Engineer: The target is an aminoacyl-tRNA hydrolase from Vequintavirinae, or possibly one domain of it: MYFLVNQYIMGIQAGIQPGHAACELLADYWDEPRDNPKVKLIEQWLKKDKTFIVLDGGYQQRMYEFADKIPSSIPFAYFHEEEDALNGALTAIAFVLPDYFYDVKLDEDGEAPAGYFEEGDFCQWVDFTETERNFITELKKFHLKRG

The starting antibody Fv, numbered sequentially along each chain, is: VH: QVQLQQSDAELVKPGASVKISCKASGYNANKHLIHWAKQKPEQGLEWIGYILPASGYIKYNEKFKGKATLTADKSSSTAYMQLNSLTSEDSAVYFCKRNNIKHWGQGTTLTVSS VL: DIQMTQSPASLSVSVGETVTITCRASENVYEELAWYQQKQGKSPQLLVYAASILADGVPSRFSGSGSGTQYSLKINSLQSEDFGSYYCQHGYNTPYTFGGGTRLEIK

Folding the sequences together gives this model.
Amino acid sequence: MYFLVNQYIMGIQAGIQPGHAACELLADYWDEPRDNPKVKLIEQWLKKDKTFIVLDGGYQQRMYEFADKIPSSIPFAYFHEEEDALNGALTAIAFVLPDYFYDVKLDEDGEAPAGYFEEGDFCQWVDFTETERNFITELKKFHLKRG
Amino acid sequence: QVQLQQSDAELVKPGASVKISCKASGYNANKHLIHWAKQKPEQGLEWIGYILPASGYIKYNEKFKGKATLTADKSSSTAYMQLNSLTSEDSAVYFCKRNNIKHWGQGTTLTVSS
Amino acid sequence: DIQMTQSPASLSVSVGETVTITCRASENVYEELAWYQQKQGKSPQLLVYAASILADGVPSRFSGSGSGTQYSLKINSLQSEDFGSYYCQHGYNTPYTFGGGTRLEIK
Repeated sequence: MYFLVNQYIMGIQAGIQPGHAACELLADYWDEPRDNPKVKLIEQWLKKDKTFIVLDGGYQQRMYEFADKIPSSIPFAYFHEEEDALNGALTAIAFVLPDYFYDVKLDEDGEAPAGYFEEGDFCQWVDFTETERNFITELKKFHLKRG
Repeated sequence: QVQLQQSDAELVKPGASVKISCKASGYNANKHLIHWAKQKPEQGLEWIGYILPASGYIKYNEKFKGKATLTADKSSSTAYMQLNSLTSEDSAVYFCKRNNIKHWGQGTTLTVSS
Repeated sequence: DIQMTQSPASLSVSVGETVTITCRASENVYEELAWYQQKQGKSPQLLVYAASILADGVPSRFSGSGSGTQYSLKINSLQSEDFGSYYCQHGYNTPYTFGGGTRLEIK
């Protein structure tokens, strides 16, 4: 599961806020049909390793603008603190992507490659869709949260 | 299931203002975008904007800035759209829609009549 | 703003026929395209999102396709309950504009 965390969230809160956002995301899909493609992505994450990938989301406005670009096929959720905590700020966004997004590197021009080689018994080329390439390019502009 | 209940039809005079409501039922109703759309019989559908009730974060279609004002009340899980300086061009059915649900609100018919 | 050009504007067909409705975007919308059905006097209902994904409960005779600027909704073996209006909408960037609509009528 991927997270954007507000740049002003520091220390232990950089772990807690993703946890809240993950709970919001799971709650949103709790009653959805099991054949929903978004539910399938969430279940694959839940049943595998439950990996968190925590990125520095920058400031709140940038995080909202990124959320507008999340493909409609991708499950995501906002988390806002309570009004009396951090003045109701957007602290985290959670979303679930297929595992192969994790290892992708941008090219020298800062763009997603056309595909990747899948290692195994045979190296096999896998093409990214246009949607995947566009989203990978935007996603990889964010860096890991330094805590 | 989440349901969206809109306020009743309105008949108003030109130059007046109206406030249409959209009450969301269900868990976490304030944490999802509420979109608004306008439909005229001959002109189809137009996207007006959205609001995230949890934070009050709003985006407008530029065409509707100044015409429409989006607000929300978190305590009642209700989103509002206020339309100002009404003319006959504002006579339409107005819908609300939440992200990630199949069904829209039932629609609110606005008739602006001199 | 991205303009959505939908065609045809209206279509008269018989039950059991196959129908294709098209939607052209003025710019790439990266498969962020939805299709809606609206029956007379009712609110729209989601049929397809992400260009090709059927919404829950939508019959398999409906299918969406396309990429870039060109998108289509196909209805196989048209049923009597399929008559009404159809709209596309992109969800790539604001404003999220709609196509002009297609009225599907019984011949």

Analyst: All structures and binding effects here are model predictions, so experiments might show something different.

Engineer: What is the net effect on binding of changing light-chain tyrosine 30 to tryptophan?

Analyst: A large predicted loss. Tyr30, in CDR-L1, rests against the target's Glu130 and Asn134 and makes a backbone hydrogen bond to Thr131. With tryptophan, the antibody has no reliable placement. The larger ring may not fit against the start of that target helix.

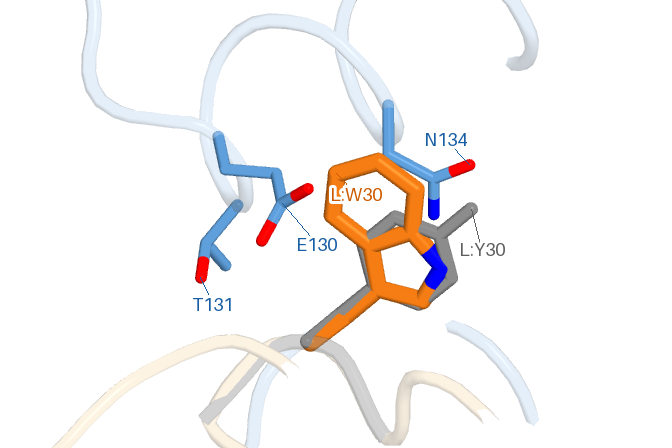
Light-chain tyrosine 30 to tryptophan, overlaid on the parent pose, with the old side chain gray, the new one orange and target Glu130, Thr131 and Asn134 blue. Only one of the repeated predictions is pictured each time, with dashes for its possible hydrogen bonds; only those that persist from model to model count as bonds in the text.

Engineer: Does light-chain glutamate 31 to tryptophan compromise binding relative to the parent sequence?

Analyst: Yes, severely, the model predicts. Glu31 only grazes the target's Thr131, yet the variant has no dependable pose. A bulky aromatic probably suits this polar spot poorly, and a faint contact need not mean spare room.

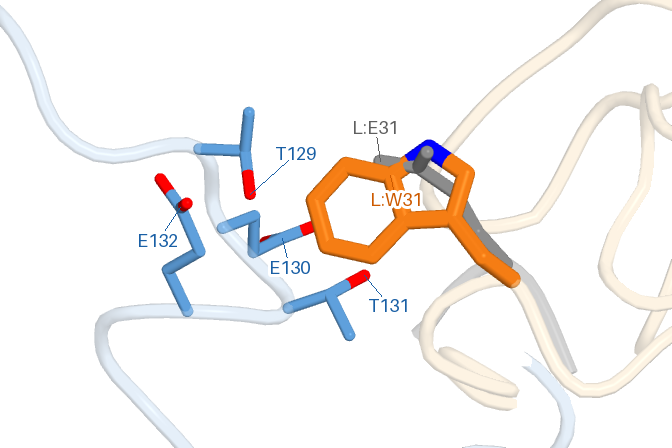
Light-chain glutamate 31 to tryptophan, overlaid on the parent pose near target Thr129, Glu130, Thr131 and Glu132.

Engineer: What happens if we go with heavy-chain asparagine 100 to arginine?

Analyst: Predicted binding gets much weaker. Asn100, in CDR-H3, hydrogen-bonds to the target's Lys38, and with arginine the binding geometry becomes uncertain. A long, positive side chain beside a lysine plausibly brings both repulsion and crowding.

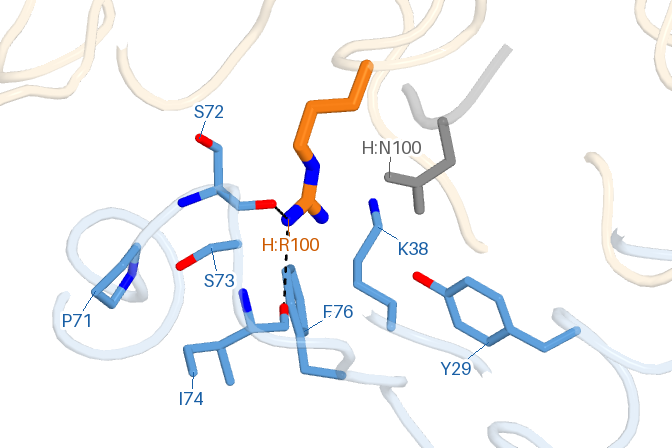
Heavy-chain asparagine 100 to arginine, with target residues including Lys38, Ser72 and Phe76.

Engineer: What is the net effect of heavy-chain leucine 52 to glutamate?

Analyst: A large loss in computed binding. Leu52, in CDR-H2, lies against Tyr78 and His80 on a target strand, whereas the glutamate variant cannot be placed with confidence. Those rings likely prefer a nonpolar neighbor, since burying a carboxylate means stripping away its water.

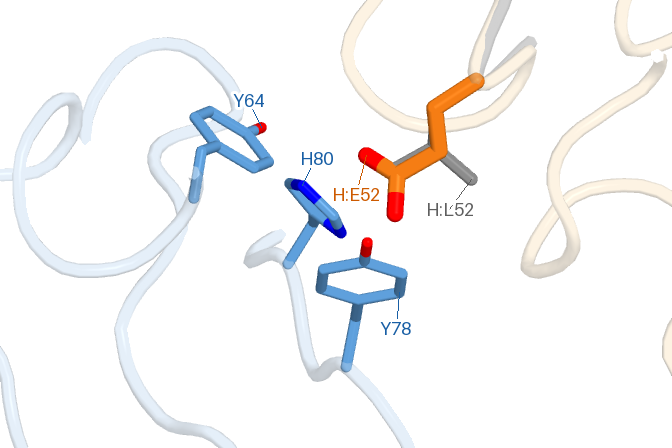
Heavy-chain leucine 52 to glutamate, overlaid on the parent pose beside target Tyr64, Tyr78 and His80.

Engineer: Does combining heavy-chain asparagine 100 to glutamine with light-chain asparagine 93 to glutamate compromise binding?

Analyst: No, it's a large predicted improvement, and this design becomes the parent sequence. Gln100 keeps the hydrogen bond to the target's Lys38 and also reaches Ser72, packing against it and bonding to its backbone. Unlike arginine, it adds length without charge. In CDR-L3, Asn93 only brushes the target's Lys69, while Glu93 forms a salt bridge with it. Light-chain Tyr30 also gains packing on the target's Thr131, and light-chain Glu31 a hydrogen bond to it. Either substitution could help, but their contributions can't be separated.

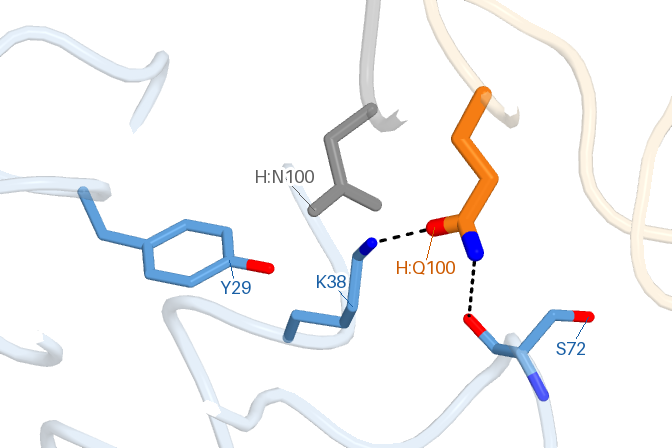
Heavy-chain asparagine 100 to glutamine, with target Tyr29, Lys38 and Ser72.

Engineer: What happens with heavy-chain leucine 33 to phenylalanine plus light-chain aspartate 56 to glutamate?

Analyst: Binding is expected to get much weaker. Leu33, in CDR-H1, makes only glancing contact with the target's Tyr78, as does Asp56, in CDR-L2, with the target's Pro33. The variant has no trustworthy pose. Both side chains grow, so crowding is possible, but neither can be singled out.

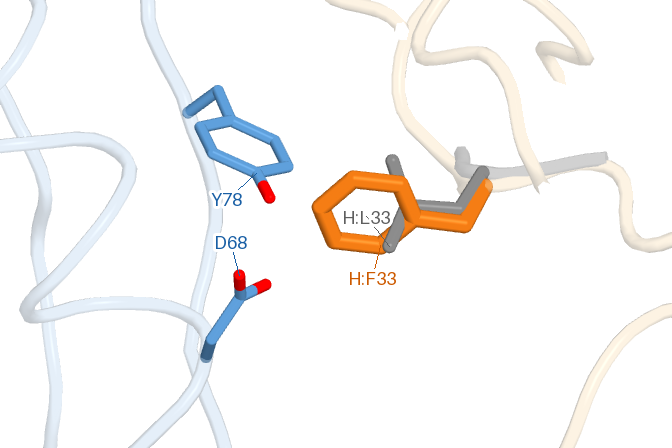
Heavy-chain leucine 33 to phenylalanine, overlaid on the parent pose near target Asp68 and Tyr78.

Engineer: And the net effect of heavy-chain serine 55 to histidine?

Analyst: A large predicted loss. Ser55, in CDR-H2, hydrogen-bonds to the target's Tyr64, and histidine leaves the complex without a settled arrangement. A small hydroxyl may make that bond in a space where a ring fits awkwardly.

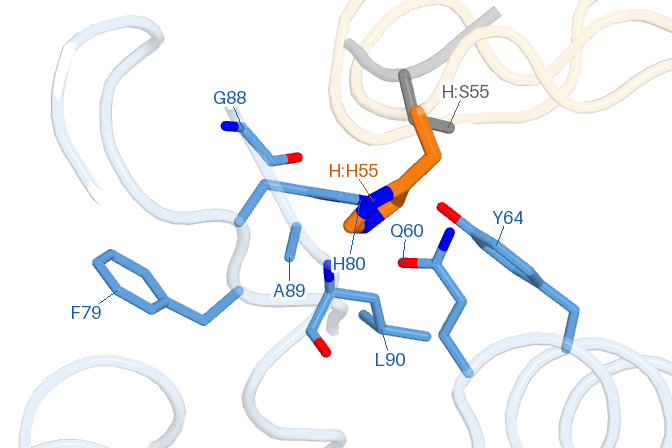
Heavy-chain serine 55 to histidine, overlaid on the parent pose among target residues including Gln60, Tyr64 and His80.

Engineer: Does heavy-chain asparagine 99 to histidine compromise binding?

Analyst: No, predicted binding improves, and this design is the new parent sequence. Asn99, in CDR-H3, has no consistent target contact, while His99 just reaches the target's Phe76. Meanwhile, heavy-chain Gln100 loses its bond to the backbone of the target's Ser72. The ring might fill a little space or steady the loop, but these contacts don't really explain the gain.

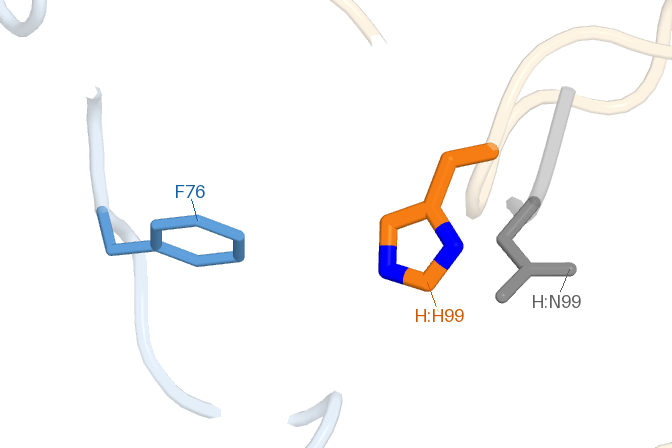
Heavy-chain asparagine 99 to histidine, with target Phe76.

Engineer: What happens if we go with heavy-chain isoleucine 34 to leucine?

Analyst: Nothing really; predicted binding is roughly unchanged, so the parent sequence stays. Neither residue at this CDR-H1 position makes lasting contact with the target. Heavy-chain Tyr27 loses its packing on the target's Ala27, and heavy-chain Asn28 its hydrogen bond to the target's Glu24, which suggests those contacts are not decisive.

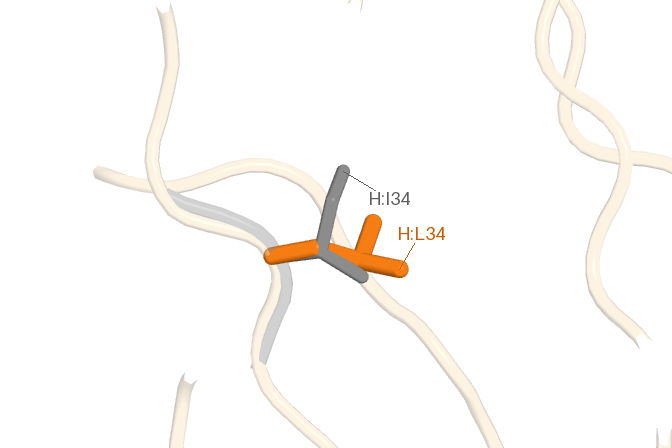
Heavy-chain isoleucine 34 to leucine, with no target residue close enough to be drawn.

Engineer: What is the net effect of heavy-chain tyrosine 57 to phenylalanine?

Analyst: A large loss in modelled binding. Tyr57, in CDR-H2, packs against the target's Tyr64, and Phe57 keeps that contact and adds the target's Gln61. Elsewhere, heavy-chain Asn28 gains a hydrogen bond to the target's Asp28, and light-chain Tyr92 loses one to the target's Asn134. That hardly accounts for such a drop. The missing hydroxyl may matter on this polar helix face, although its bond to Gln61 in the starting design is not evident in the parent sequence.

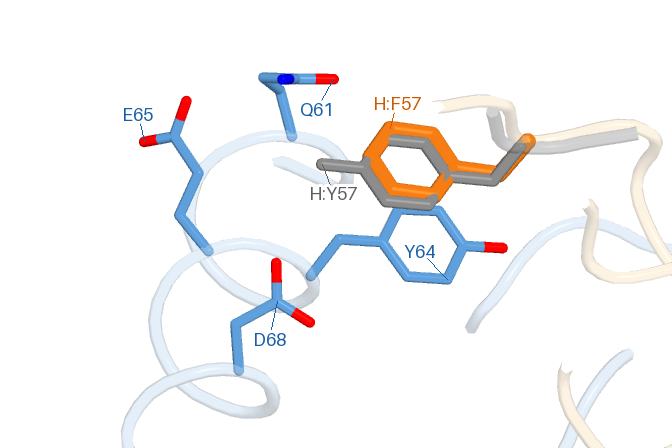
Heavy-chain tyrosine 57 to phenylalanine, with target Gln61, Tyr64, Glu65 and Asp68.

Engineer: Does light-chain glutamate 32 to tyrosine compromise binding?

Analyst: Yes, badly, according to the prediction. This CDR-L1 glutamate sits against Pro71 and Ser72 in a target loop, hydrogen-bonding to both the backbone and side chain of Ser72. With tyrosine, no convincing pose emerges. A carboxylate can accept both bonds at once, which a phenol is unlikely to reproduce.

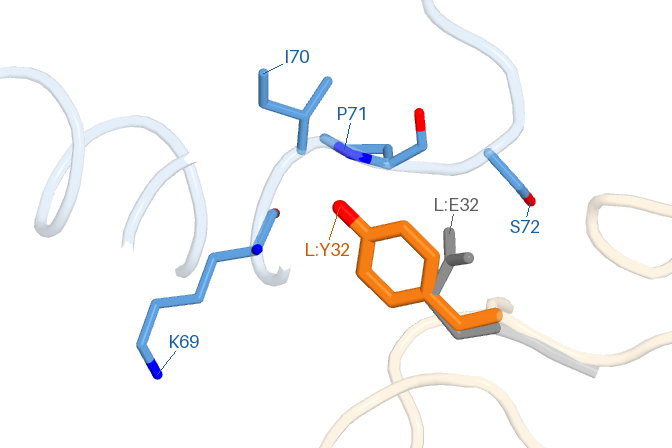
Light-chain glutamate 32 to tyrosine, overlaid on the parent pose beside target Lys69, Ile70, Pro71 and Ser72.

Engineer: What happens with heavy-chain lysine 31 to arginine together with heavy-chain serine 55 to tyrosine?

Analyst: Predicted binding gets much weaker. Lys31, in CDR-H1, packs and forms a salt bridge with the target's Glu24. Arg31 keeps both and adds a salt bridge to Glu82, packing on Phe79 and a bond to the His80 backbone. Ser55 bonds to the target's Tyr64 and rests on His80. Tyr55 bonds to Gln60 instead and lies against Gln60, Tyr64, His80, Gly88 and Ala89.

The costs appear elsewhere. Heavy-chain Tyr27, Asn28 and Tyr50 lose contacts with the target's Ala27, Glu24 and Asp68, respectively, and light-chain Asp56 comes near the target's like-charged Asp35. The bulkier pair may shift the antibody, so more local contacts need not help. The histidine result makes a ring at position 55 suspect, but arginine's own effect is unknown.

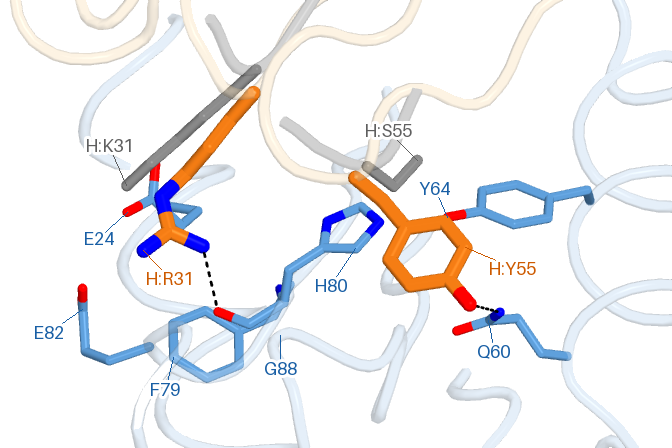
Heavy-chain serine 55 to tyrosine and lysine 31 to arginine, with target residues including Glu24, Gln60, Tyr64, His80 and Glu82.

Engineer: What is the net effect of light-chain glutamate 32 to serine?

Analyst: A large predicted loss. Glutamate's packing on the target's Pro71 and Ser72, and its bonds to Ser72, give way to an uncertain pose. Since small serine and large tyrosine both fare poorly, the position probably needs glutamate's particular reach and carboxylate.

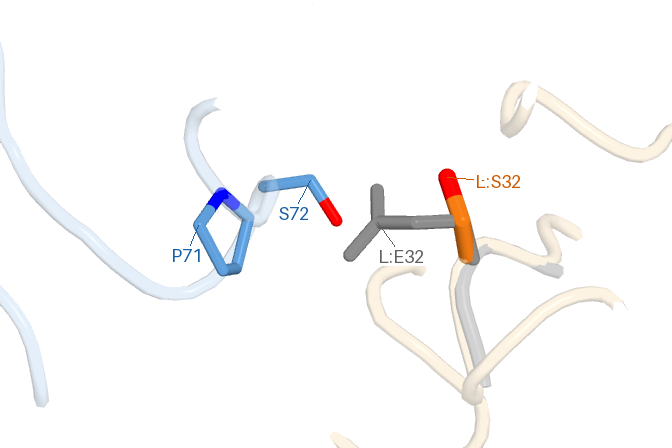
Light-chain glutamate 32 to serine, overlaid on the parent pose beside target Pro71 and Ser72.

Engineer: Does light-chain isoleucine 53 to phenylalanine compromise binding?

Analyst: No, it about matches the parent sequence in predicted binding and isn't carried forward. Ile53, in CDR-L2, rests on the target's Ser73, and Phe53 reaches Pro37 as well. Heavy-chain Asn28 gains a bond to the target's Asp28, and light-chain Glu31 gains packing on the target's Thr131. There seems to be room for a ring here, but little reward.

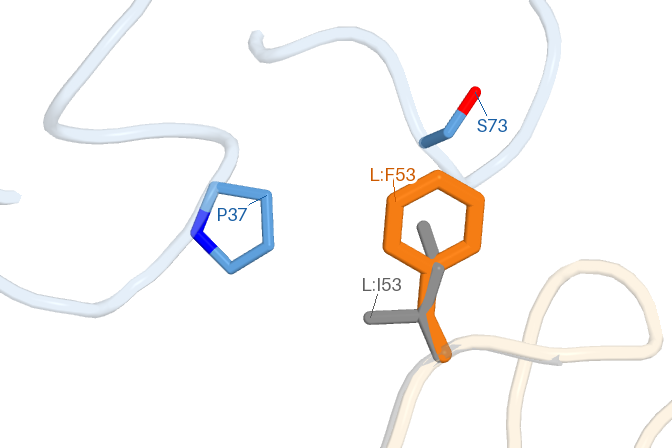
Light-chain isoleucine 53 to phenylalanine, with target Pro37 and Ser73.

Engineer: Which design is best overall?

Analyst: The one carrying heavy-chain asparagine 99 to histidine, heavy-chain asparagine 100 to glutamine and light-chain asparagine 93 to glutamate. It has a confidently modelled interface and is predicted to bind far better than the start: VH: QVQLQQSDAELVKPGASVKISCKASGYNANKHLIHWAKQKPEQGLEWIGYILPASGYIKYNEKFKGKATLTADKSSSTAYMQLNSLTSEDSAVYFCKRHQIKHWGQGTTLTVSS VL: DIQMTQSPASLSVSVGETVTITCRASENVYEELAWYQQKQGKSPQLLVYAASILADGVPSRFSGSGSGTQYSLKINSLQSEDFGSYYCQHGYETPYTFGGGTRLEIK

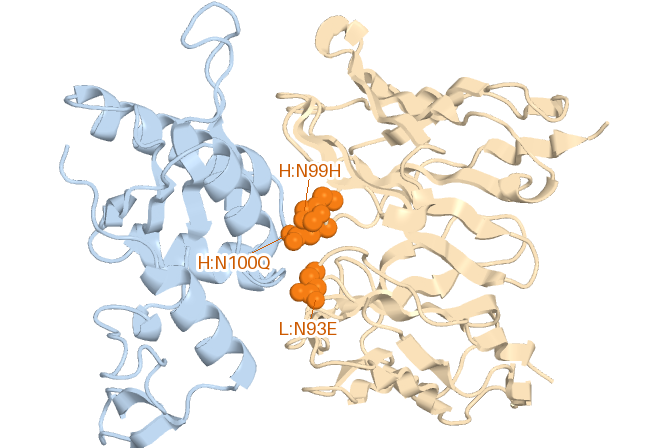
The final complex, with the target pale blue, the antibody pale orange and the side chains that differ from the start as orange spheres.

Engineer: So what does this target want from a binder?

Analyst: On the heavy chain, the predictions favor nonpolar Leu52 against the target's Tyr64, Tyr78 and His80, with small Ser55 and hydroxyl-bearing Tyr57 beside Tyr64. Lys31, Lys59 and Lys74 pair with the target's Glu24, Asp68 and Glu83, though none is tested alone. In CDR-H3, they favor His99 and a neutral amide at position 100 facing the target's Lys38.

On the light chain, they favor Tyr30 and Glu31 at the target's Glu130 to Asn134 stretch, and Glu32 holding the target's Ser72. Glu93 is favored in combination with heavy-chain Gln100, although its salt bridge is not among the final design's main contacts.

They disfavor tryptophan at light-chain 30 or 31, replacing light-chain Glu32, rings at heavy-chain 55, phenylalanine at heavy-chain 57, negative charge at heavy-chain 52 and positive charge at heavy-chain 100. Overall, the predictions favor modest changes that preserve the existing fit over bulk that merely adds contacts.